Target: STAS domain-containing protein from Streptomyces

Target sequence: MRIPFTVTHTRSDRGRADVLSPAGEIDHEARPALERTLDALSRPVGQVHLDMARVTFMDSAGLHFLARLELLVGLDGGRLRVTGLGAQPSRVVDLARTLPSLPDLLVSADCVR

Starting minibinder: PSELEHIIEELEKSIKELEEGKTTVEEAKFVAFAFGGFYVNEGKVDPASEKLRKEARYAEDPEELAQIFRNAIEEYKKQL

This is the structural model for those sequences.
């Protein structure tokens, strides 16, 4: 049983606004697509909306992506909005915050369930 | 404690909980999902962490998962 992981990336013509909509499972196999997505962000990063509603599973590959996205947005002075973070990815994020390196993961993001 | 030392401690705690029947296989798997591999430097996949995540996802009983965690701890200690 295999469902392709995809990322839909919509960019605004008028500004630095990116909408990222991953779908499927975020594991090691998702890494190339996620790296391409990060590389495709308009720089400097302005507004990023990460829509997680179609993500059904996430492990540390997803944590790495979230941390990198949050870092890039912060370095450029932008804003990160995260919506649709389901129960499984939310539990993974909650555990990650016990790590010394990630106590504030997604705390500064505008996060809507 | 360093990031890796923290991860080892959480795996050890989870093994004890599995052995004592204080957690379920499904709940304990989240330890692998959250902690397996985050400490790896950018751009490099740690084989021990990848193995941990893949095997833990499909474990079906507590003894199997505890052994997967023990194997991962052994590999992580080599990196200290």
């Amino acid at each position: 049983m295999r469902i392709p992981f995809t990322v839909t990336h919509t960019r605004s013509d008028r500004g630095r606004a990116d909408v990222l909509s991953p779908a499927g499972e975020i594991d090691h196999e998702a890494r190339p697509a996620l790296e391409r997505t990060l590389d495709a962000l308009s720089r400097p990063v302005g507004q990023v909306h990460l829509d997680m509603a179609r993500v059904t599973f996430m492990d540390s590959a997803g944590l790495h992506f979230l941390a990198r996205l949050e870092l890039l947005v912060g370095l450029d002075g932008g804003r990160l909005r995260v919506t649709g973070l389901g129960a499984q990815p939310s539990r993974v994020v909650d555990l990650a915050r016990t790590l010394p390196s990630l106590p504030d993961l997604l705390v500064s993001a505008d996060c809507v369930r | 404690p360093s990031e890796l030392e923290h991860i080892i401690e959480e795996l050890e705690k989870s093994i004890k909980e599995l052995e004592e029947g204080k957690t379920t296989v499904e709940e304990a798997k989240f330890v692998a999902f959250a902690f397996g591999g985050f400490y790896v430097n950018e751009g490099k996949v740690d084989p021990a962490s990848e193995k941990l995540r893949k095997e833990a996802r499909y474990a079906e009983d507590p003894e199997e998962l505890a052994q997967i965690f023990r194997n991962a701890i052994e590999e992580y200690k080599k990196q200290l």

Every structure and binding outcome here is a prediction, with no laboratory measurement behind it.

## Trial 1

Problem: In binder helix 2, Phe30 rests on target Gln88, Arg91, Val92 and Leu95, and Phe35 on target Leu95 and Leu99. How does Phe30→Tyr/Phe35→Val compare with the starting baseline?

Solution: It is predicted to bind far more weakly. Both positions lose target Leu95. Valine may be too short for this hydrophobic patch, though either mutation could be responsible.

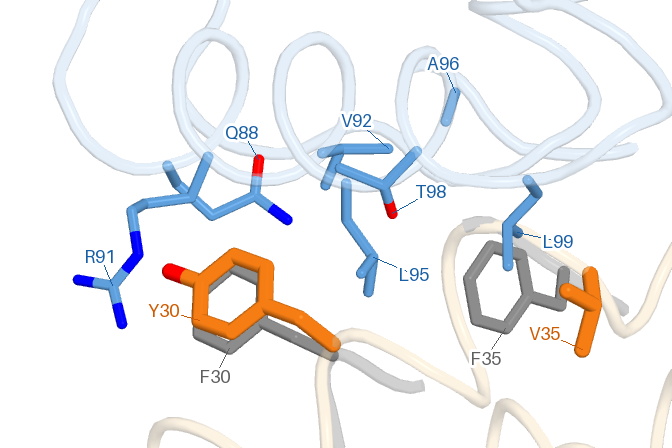
Phe30→Tyr/Phe35→Val near target Arg91, Leu95 and Leu99, with old side chains gray, new ones orange and target residues blue. The close-ups each come from a single predicted structure, whose polar contacts are dashed; the description keeps to bonds found in a majority of the models.

## Trial 2

Problem: His6, in binder helix 1, hydrogen-bonds to target Thr98's backbone and touches Leu99 and Pro100. The backbone of binder loop residue Gly36 bonds to target Ser60. Would His6→Val/Gly36→His tighten or loosen the grip?

Solution: Loosen it greatly, the prediction says. Val6 keeps only target Pro100, and His36 merely grazes Ser60. Valine's side chain cannot hydrogen-bond, and the loop may need glycine's flexibility.

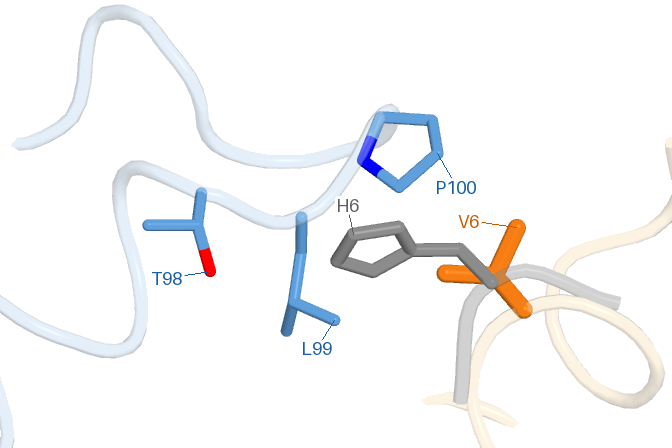
His6→Val beside target Thr98, Leu99 and Pro100.

## Trial 3

Problem: Phe33, in binder helix 2, lies against target Phe57 and Asp59. Its backbone, like binder Gly36's, bonds to target Ser60. Is Phe33→Gly/Gly36→Pro expected to enhance or reduce affinity?

Solution: It is expected to reduce it sharply, and no reliable pose emerges. Glycine can destabilize a helix and proline restricts a loop, so either could disturb the backbone facing target Ser60.

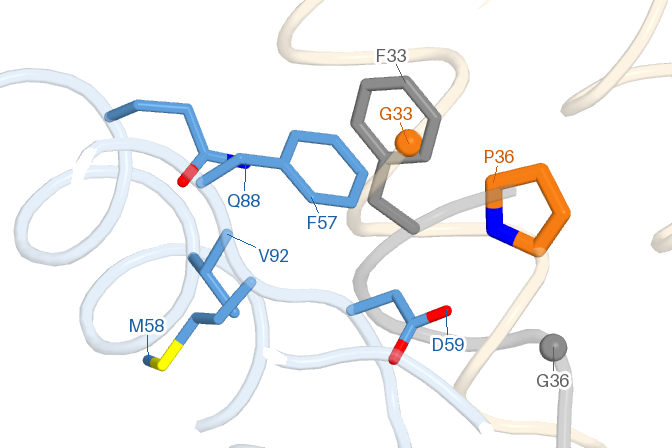
Phe33→Gly/Gly36→Pro with target Phe57, Met58 and Asp59.

## Trial 4

Problem: Glu3, in binder helix 1, touches target Leu99 and hydrogen-bonds to Ser101's side chain and backbone. Binder loop residue Gly43 bonds through its backbone to target Arg31. Would Glu3→Gln/Gly43→Ser help or hurt?

Solution: Hurt, as modelled. Gln3 retains only the bond to target Ser101's side chain, and Ser43 hardly reaches Arg31. A neutral amide may accept hydrogen bonds less well here than a carboxylate.

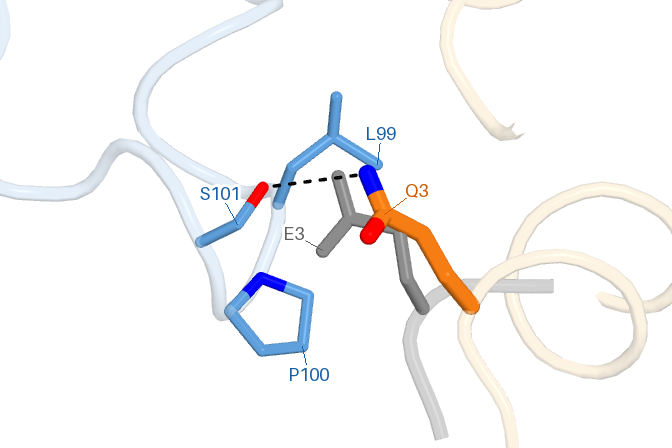
Glu3→Gln beside target Leu99, Pro100 and Ser101.

## Trial 5

Problem: Binder His6 meets target Thr98, Leu99 and Pro100, while Val31, in binder helix 2, brushes target Leu95. Would dropping His6→Gln/Val31→Ile from the panel mean missing a better binder?

Solution: No, predicted binding declines. Ile31 settles against target Leu95, but Gln6 keeps only Pro100, as valine did. Histidine's ring may offer a fit that polarity alone cannot replace.

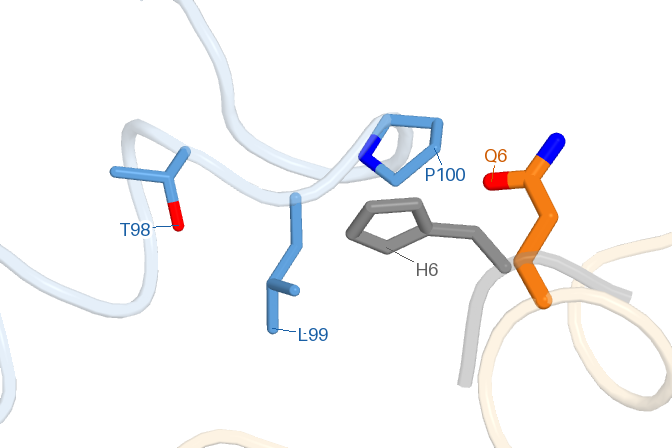
His6→Gln beside target Thr98, Leu99 and Pro100.

## Trial 6

Problem: Glu27, in binder helix 2, forms a salt bridge with target Arg91, and binder loop residue Phe38 touches target Leu99 and Leu102. How does Glu27→Gln/Phe38→Trp compare with the baseline?

Solution: Predicted binding is much weaker, and the placement is uncertain. Glutamine removes the charge that pairs with target Arg91, and tryptophan may be too bulky.

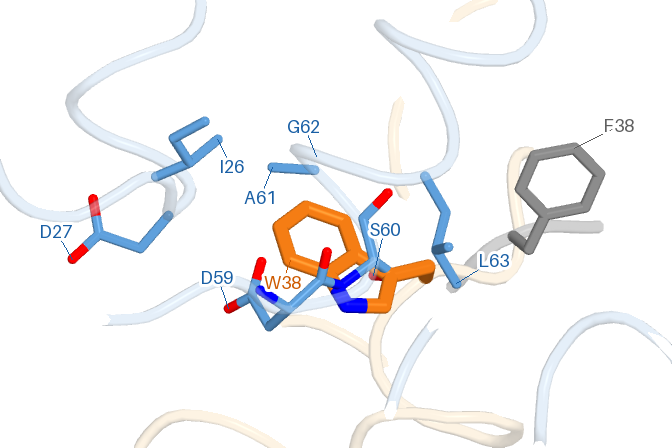
Phe38→Trp, overlaid on the baseline pose, near target Asp59, Ser60 and Leu63.

## Trial 7

Problem: Binder Phe33 covers target Phe57 and Asp59, and binder Phe35 covers target Leu95 and Leu99. Would Phe33→Ile/Phe35→Ile tighten or loosen the grip?

Solution: Loosen it severely, by prediction, leaving no trustworthy pose. Isoleucine stays hydrophobic, but branching next to the backbone may suit this helix poorly.

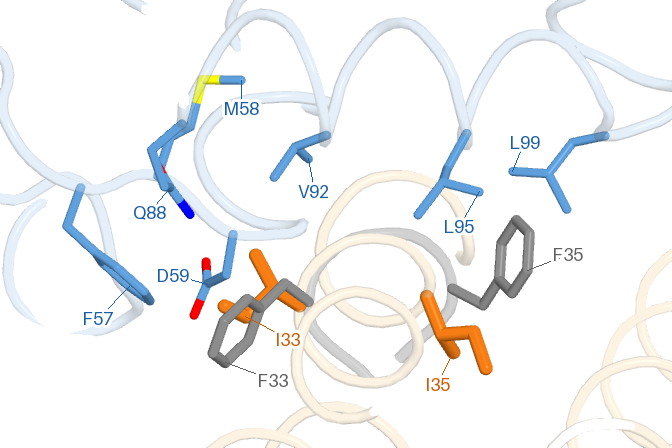
Phe33→Ile/Phe35→Ile, overlaid on the baseline pose, with target Phe57, Asp59, Leu95 and Leu99.

## Trial 8

Problem: Binder Phe35 and Phe38 share target Leu99, and reach Leu95 and Leu102 respectively. Is Phe35→Val/Phe38→Val expected to enhance or reduce affinity?

Solution: A large reduction is expected, with no dependable pose. Two small valines probably leave the target's leucines poorly covered.

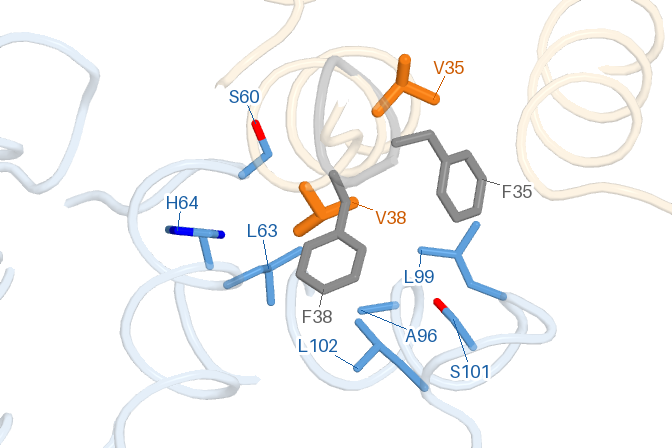
Phe35→Val/Phe38→Val, overlaid on the baseline pose, near target Leu63, Leu99 and Leu102.

## Trial 9

Problem: Binder loop residue Val45 grazes target His28. Arg57, in binder helix 3, pairs with target Glu25 and leans on Phe57. Would Val45→Ser/Arg57→Tyr help or hurt?

Solution: Hurt badly, according to the model, which finds no convincing pose. Tyrosine cannot form the salt bridge, a plausible cause, although Ser45 may contribute.

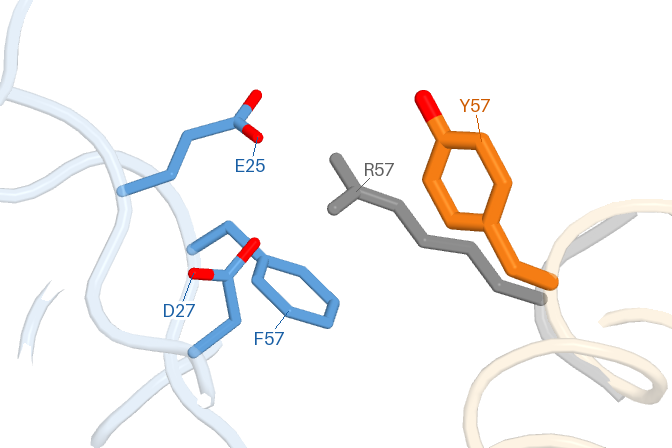
Arg57→Tyr, overlaid on the baseline pose, facing target Glu25, Asp27 and Phe57.

## Trial 10

Problem: The binder's terminal Pro1 brushes target Pro100, and binder Glu3 engages target Leu99 and Ser101. Would dropping Pro1→Met/Glu3→Asp mean missing a better binder?

Solution: Yes, it is predicted to bind better and becomes the baseline. Met1 remains peripheral, Asp3 preserves glutamate's contacts, and binder His6 adds a hydrogen bond to target Thr98. The shorter acid may seat helix 1 more snugly, though its effect cannot be separated from methionine's.

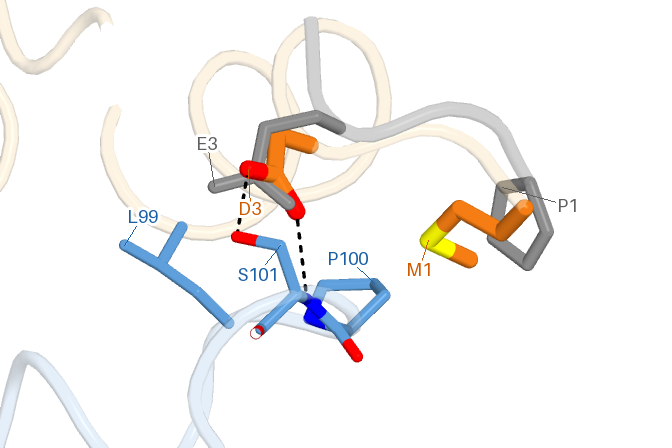
Pro1→Met/Glu3→Asp beside target Leu99, Pro100 and Ser101.

## Trial 11

Problem: Binder Phe33 meets target Phe57, Asp59 and Ser60, and its neighbor Ala34 sits against target Val92 and Leu95. How does Phe33→Asn/Ala34→Ile compare with the baseline?

Solution: It is predicted to bind far more weakly. Asn33 loses target Phe57, Ile34 adds Asp59, and binder Phe30 slips off target Gln88. Isoleucine may crowd a space sized for alanine, or asparagine may be too short.

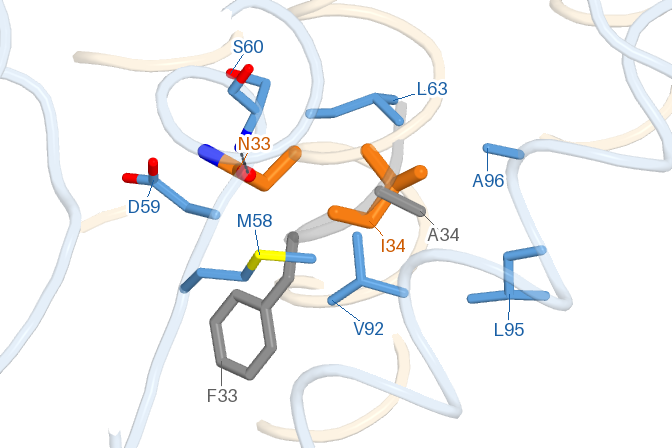
Phe33→Asn/Ala34→Ile with target Asp59, Ser60, Val92 and Leu95.

## Trial 12

Problem: Binder Phe33 lies on target Phe57 and Asp59, while Ile68, in binder helix 4, has no persistent target contact. Would Phe33→Gln/Ile68→Thr tighten or loosen the grip?

Solution: Tighten it, the model predicts, and both mutations join the baseline. Gln33 keeps target Phe57 and the Ser60 backbone bond, and hydrogen-bonds to Gln88. Binder Gly37 and Phe38 also gain backbone bonds to target Ser60. A long, polar side chain seems to suit this partly polar surface, though Thr68, still without steady contact, could act indirectly.

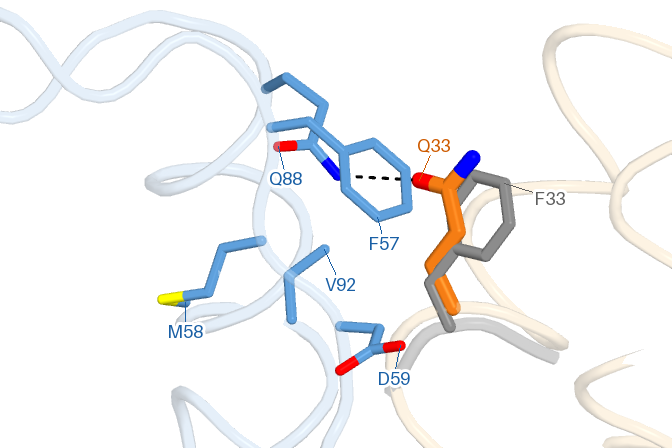
Phe33→Gln among target Phe57, Asp59 and Gln88.

## Trial 13

Problem: Binder Phe38 now touches target Ser60, Leu63, His64, Leu99 and Leu102, and binder Arg57 pairs with target Glu25. Is Phe38→Leu/Arg57→Ala expected to enhance or reduce affinity?

Solution: It is expected to reduce it greatly. Leu38 retains only target Ser60, and Ala57 has no lasting contact. The lost salt bridge, the reduced packing or both could be responsible.

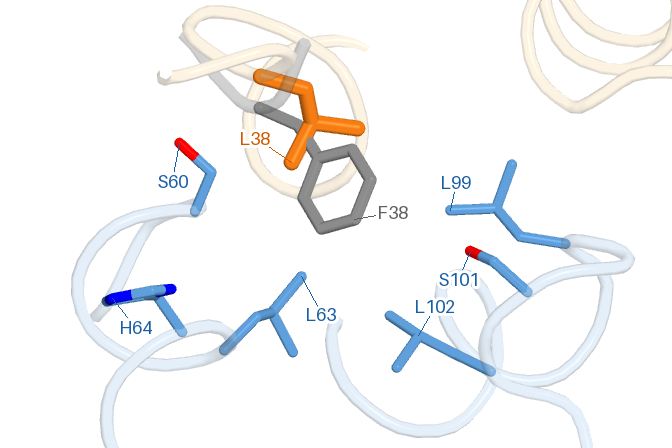
Phe38→Leu near target Ser60, Leu63, His64 and Leu102.

## Trial 14

Problem: Binder Gln33 touches target Phe57 and bonds to Ser60 and Gln88, while binder Phe35 rests on target Leu95 and Leu99. Would Gln33→Leu/Phe35→Tyr help or hurt?

Solution: Hurt considerably, as computed. Tyr35 adds hydrogen bonds to target Thr98 and Leu95's backbone, but Leu33 cannot bond to Gln88, and binder Gly37 and Phe38 lose their bonds to target Ser60. The new bonds may not repay the cost of burying a hydroxyl and disturbing the loop.

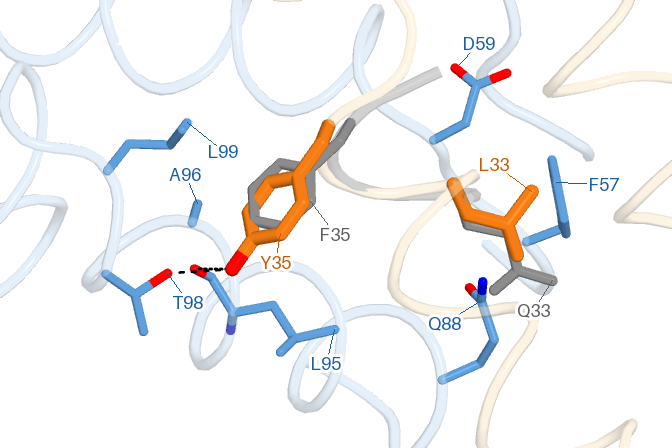
Gln33→Leu/Phe35→Tyr with target Phe57, Gln88, Leu95 and Thr98.

## Trial 15

Problem: Binder Asp3 holds target Leu99 and Ser101, and binder Gln33 meets target Phe57, Ser60 and Gln88. Would dropping Asp3→Ser/Gln33→Thr mean missing a better binder?

Solution: No, predicted binding falls steeply and the pose is unresolved. Serine gives up the carboxylate, and threonine is short and branched, so either may fail to hold its partners.

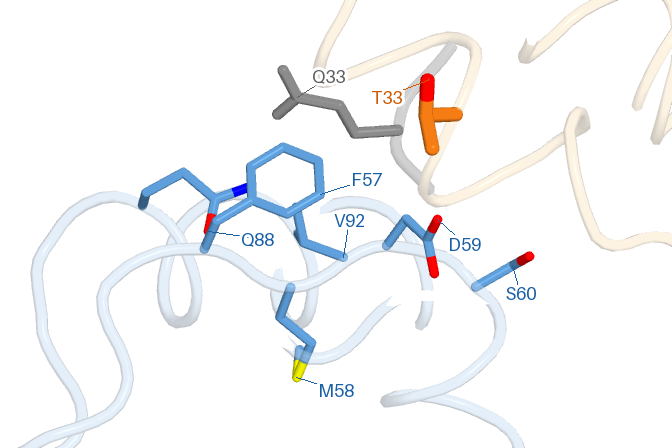
Gln33→Thr, overlaid on the baseline pose, near target Phe57, Ser60 and Gln88.

## Trial 16

Problem: Binder Phe30 now touches target Gln88 and Arg91, while Ile73, in binder helix 4, makes no steady target contact. How does Phe30→Asn/Ile73→Val compare with the baseline?

Solution: It is predicted to bind more tightly and becomes the baseline. Asn30 keeps target Arg91, and Val73 stays out of contact. Binder Ala34 regains target Val92, and binder Gln33 and Arg53 meet target Asp59. A smaller residue at 30 may let helix 2 settle, though neither mutation is tested alone. Binder Gln33 loses its bond to target Gln88, so that bond appears dispensable.

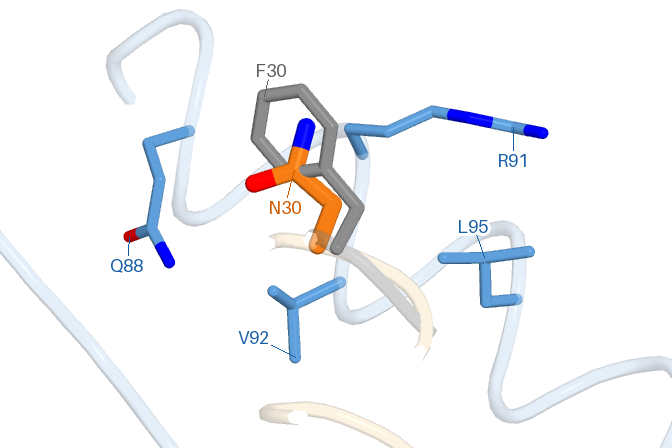
Phe30→Asn near target Gln88, Arg91, Val92 and Leu95.

## Trial 17

Problem: Ile7, in binder helix 1, touches target Leu99, and binder Phe38 contacts target Ser60, Leu63, His64, Leu99 and Leu102. Would Ile7→Thr/Phe38→Tyr tighten or loosen the grip?

Solution: Neither, likely: predicted binding is about the same, and the baseline stays. Thr7 only skims target Leu99, and Tyr38 has no steady contact. The contacts do not explain this result, which cautions against blaming position 38 for earlier losses.

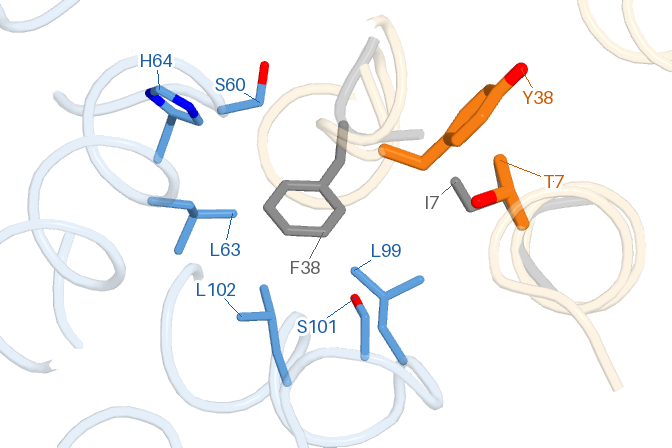
Ile7→Thr/Phe38→Tyr near target Leu63, His64, Leu99 and Leu102.

## Trial 18

Problem: Binder Phe35 spans target Leu95 and Leu99. Binder Arg57 forms salt bridges with target Glu25 and Asp27, touches Phe57 and lies near the like-charged Arg2. Is Phe35→Leu/Arg57→Lys expected to enhance or reduce affinity?

Solution: A large reduction is expected. Leu35 loses target Leu95, and Lys57 loses Asp27 while staying near Arg2. Leucine probably lacks the ring's reach, and lysine the broad charged tip that spans both acids.

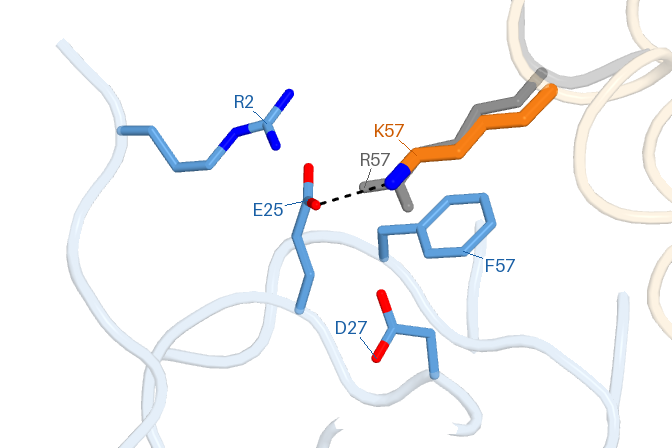
Arg57→Lys facing target Arg2, Glu25, Asp27 and Phe57.

## What the predictions favor

The best design, from trial 16, carries Pro1→Met/Glu3→Asp/Phe30→Asn/Phe33→Gln/Ile68→Thr/Ile73→Val. It is predicted to bind far better than the start, with a confidently modelled interface.

Final sequence: MSDLEHIIEELEKSIKELEEGKTTVEEAKNVAQAFGGFYVNEGKVDPASEKLRKEARYAEDPEELAQTFRNAVEEYKKQL

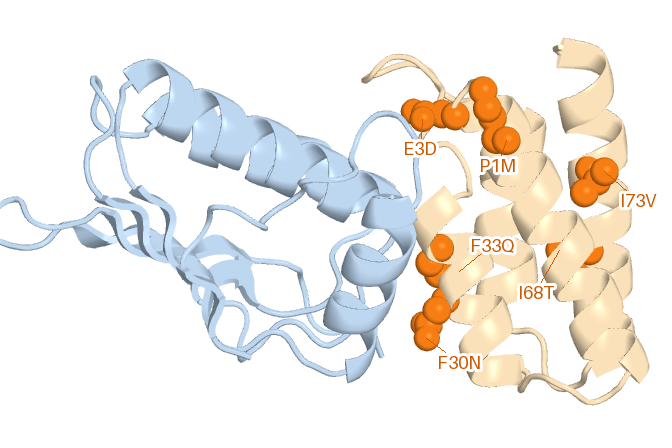
The final complex, with the target pale blue, the binder pale orange and side chains that differ from the start as orange spheres.

Because mutations come in pairs, each preference is an inference. Against the target's hydrophobic Val92, Leu95 and Leu99, the predictions favor a small Ala34 and an unmodified Phe35 ring on the binder. Binder Phe38 packs widely nearby, though a tyrosine variant fares about as well. Along target Thr98 to Ser101, they favor binder His6 and an acid at position 3, with aspartate in the best design.

On the more polar surface, they favor binder Asn30 beside target Arg91, and a long, polar Gln33 by target Phe57 and Asp59. The backbones of binder Gln33 and a flexible Gly36 hold target Ser60. Salt bridges complete the interface: binder Glu27 with target Arg91, binder Glu42 with target Arg68, binder Arg53 with target Asp59, and binder Arg57 with target Glu25 and Asp27.

The predictions argue against replacing binder His6, Phe35, Gly36 or Arg57, removing the charge at 3 or 27, enlarging Ala34, or putting short or branched side chains at 33.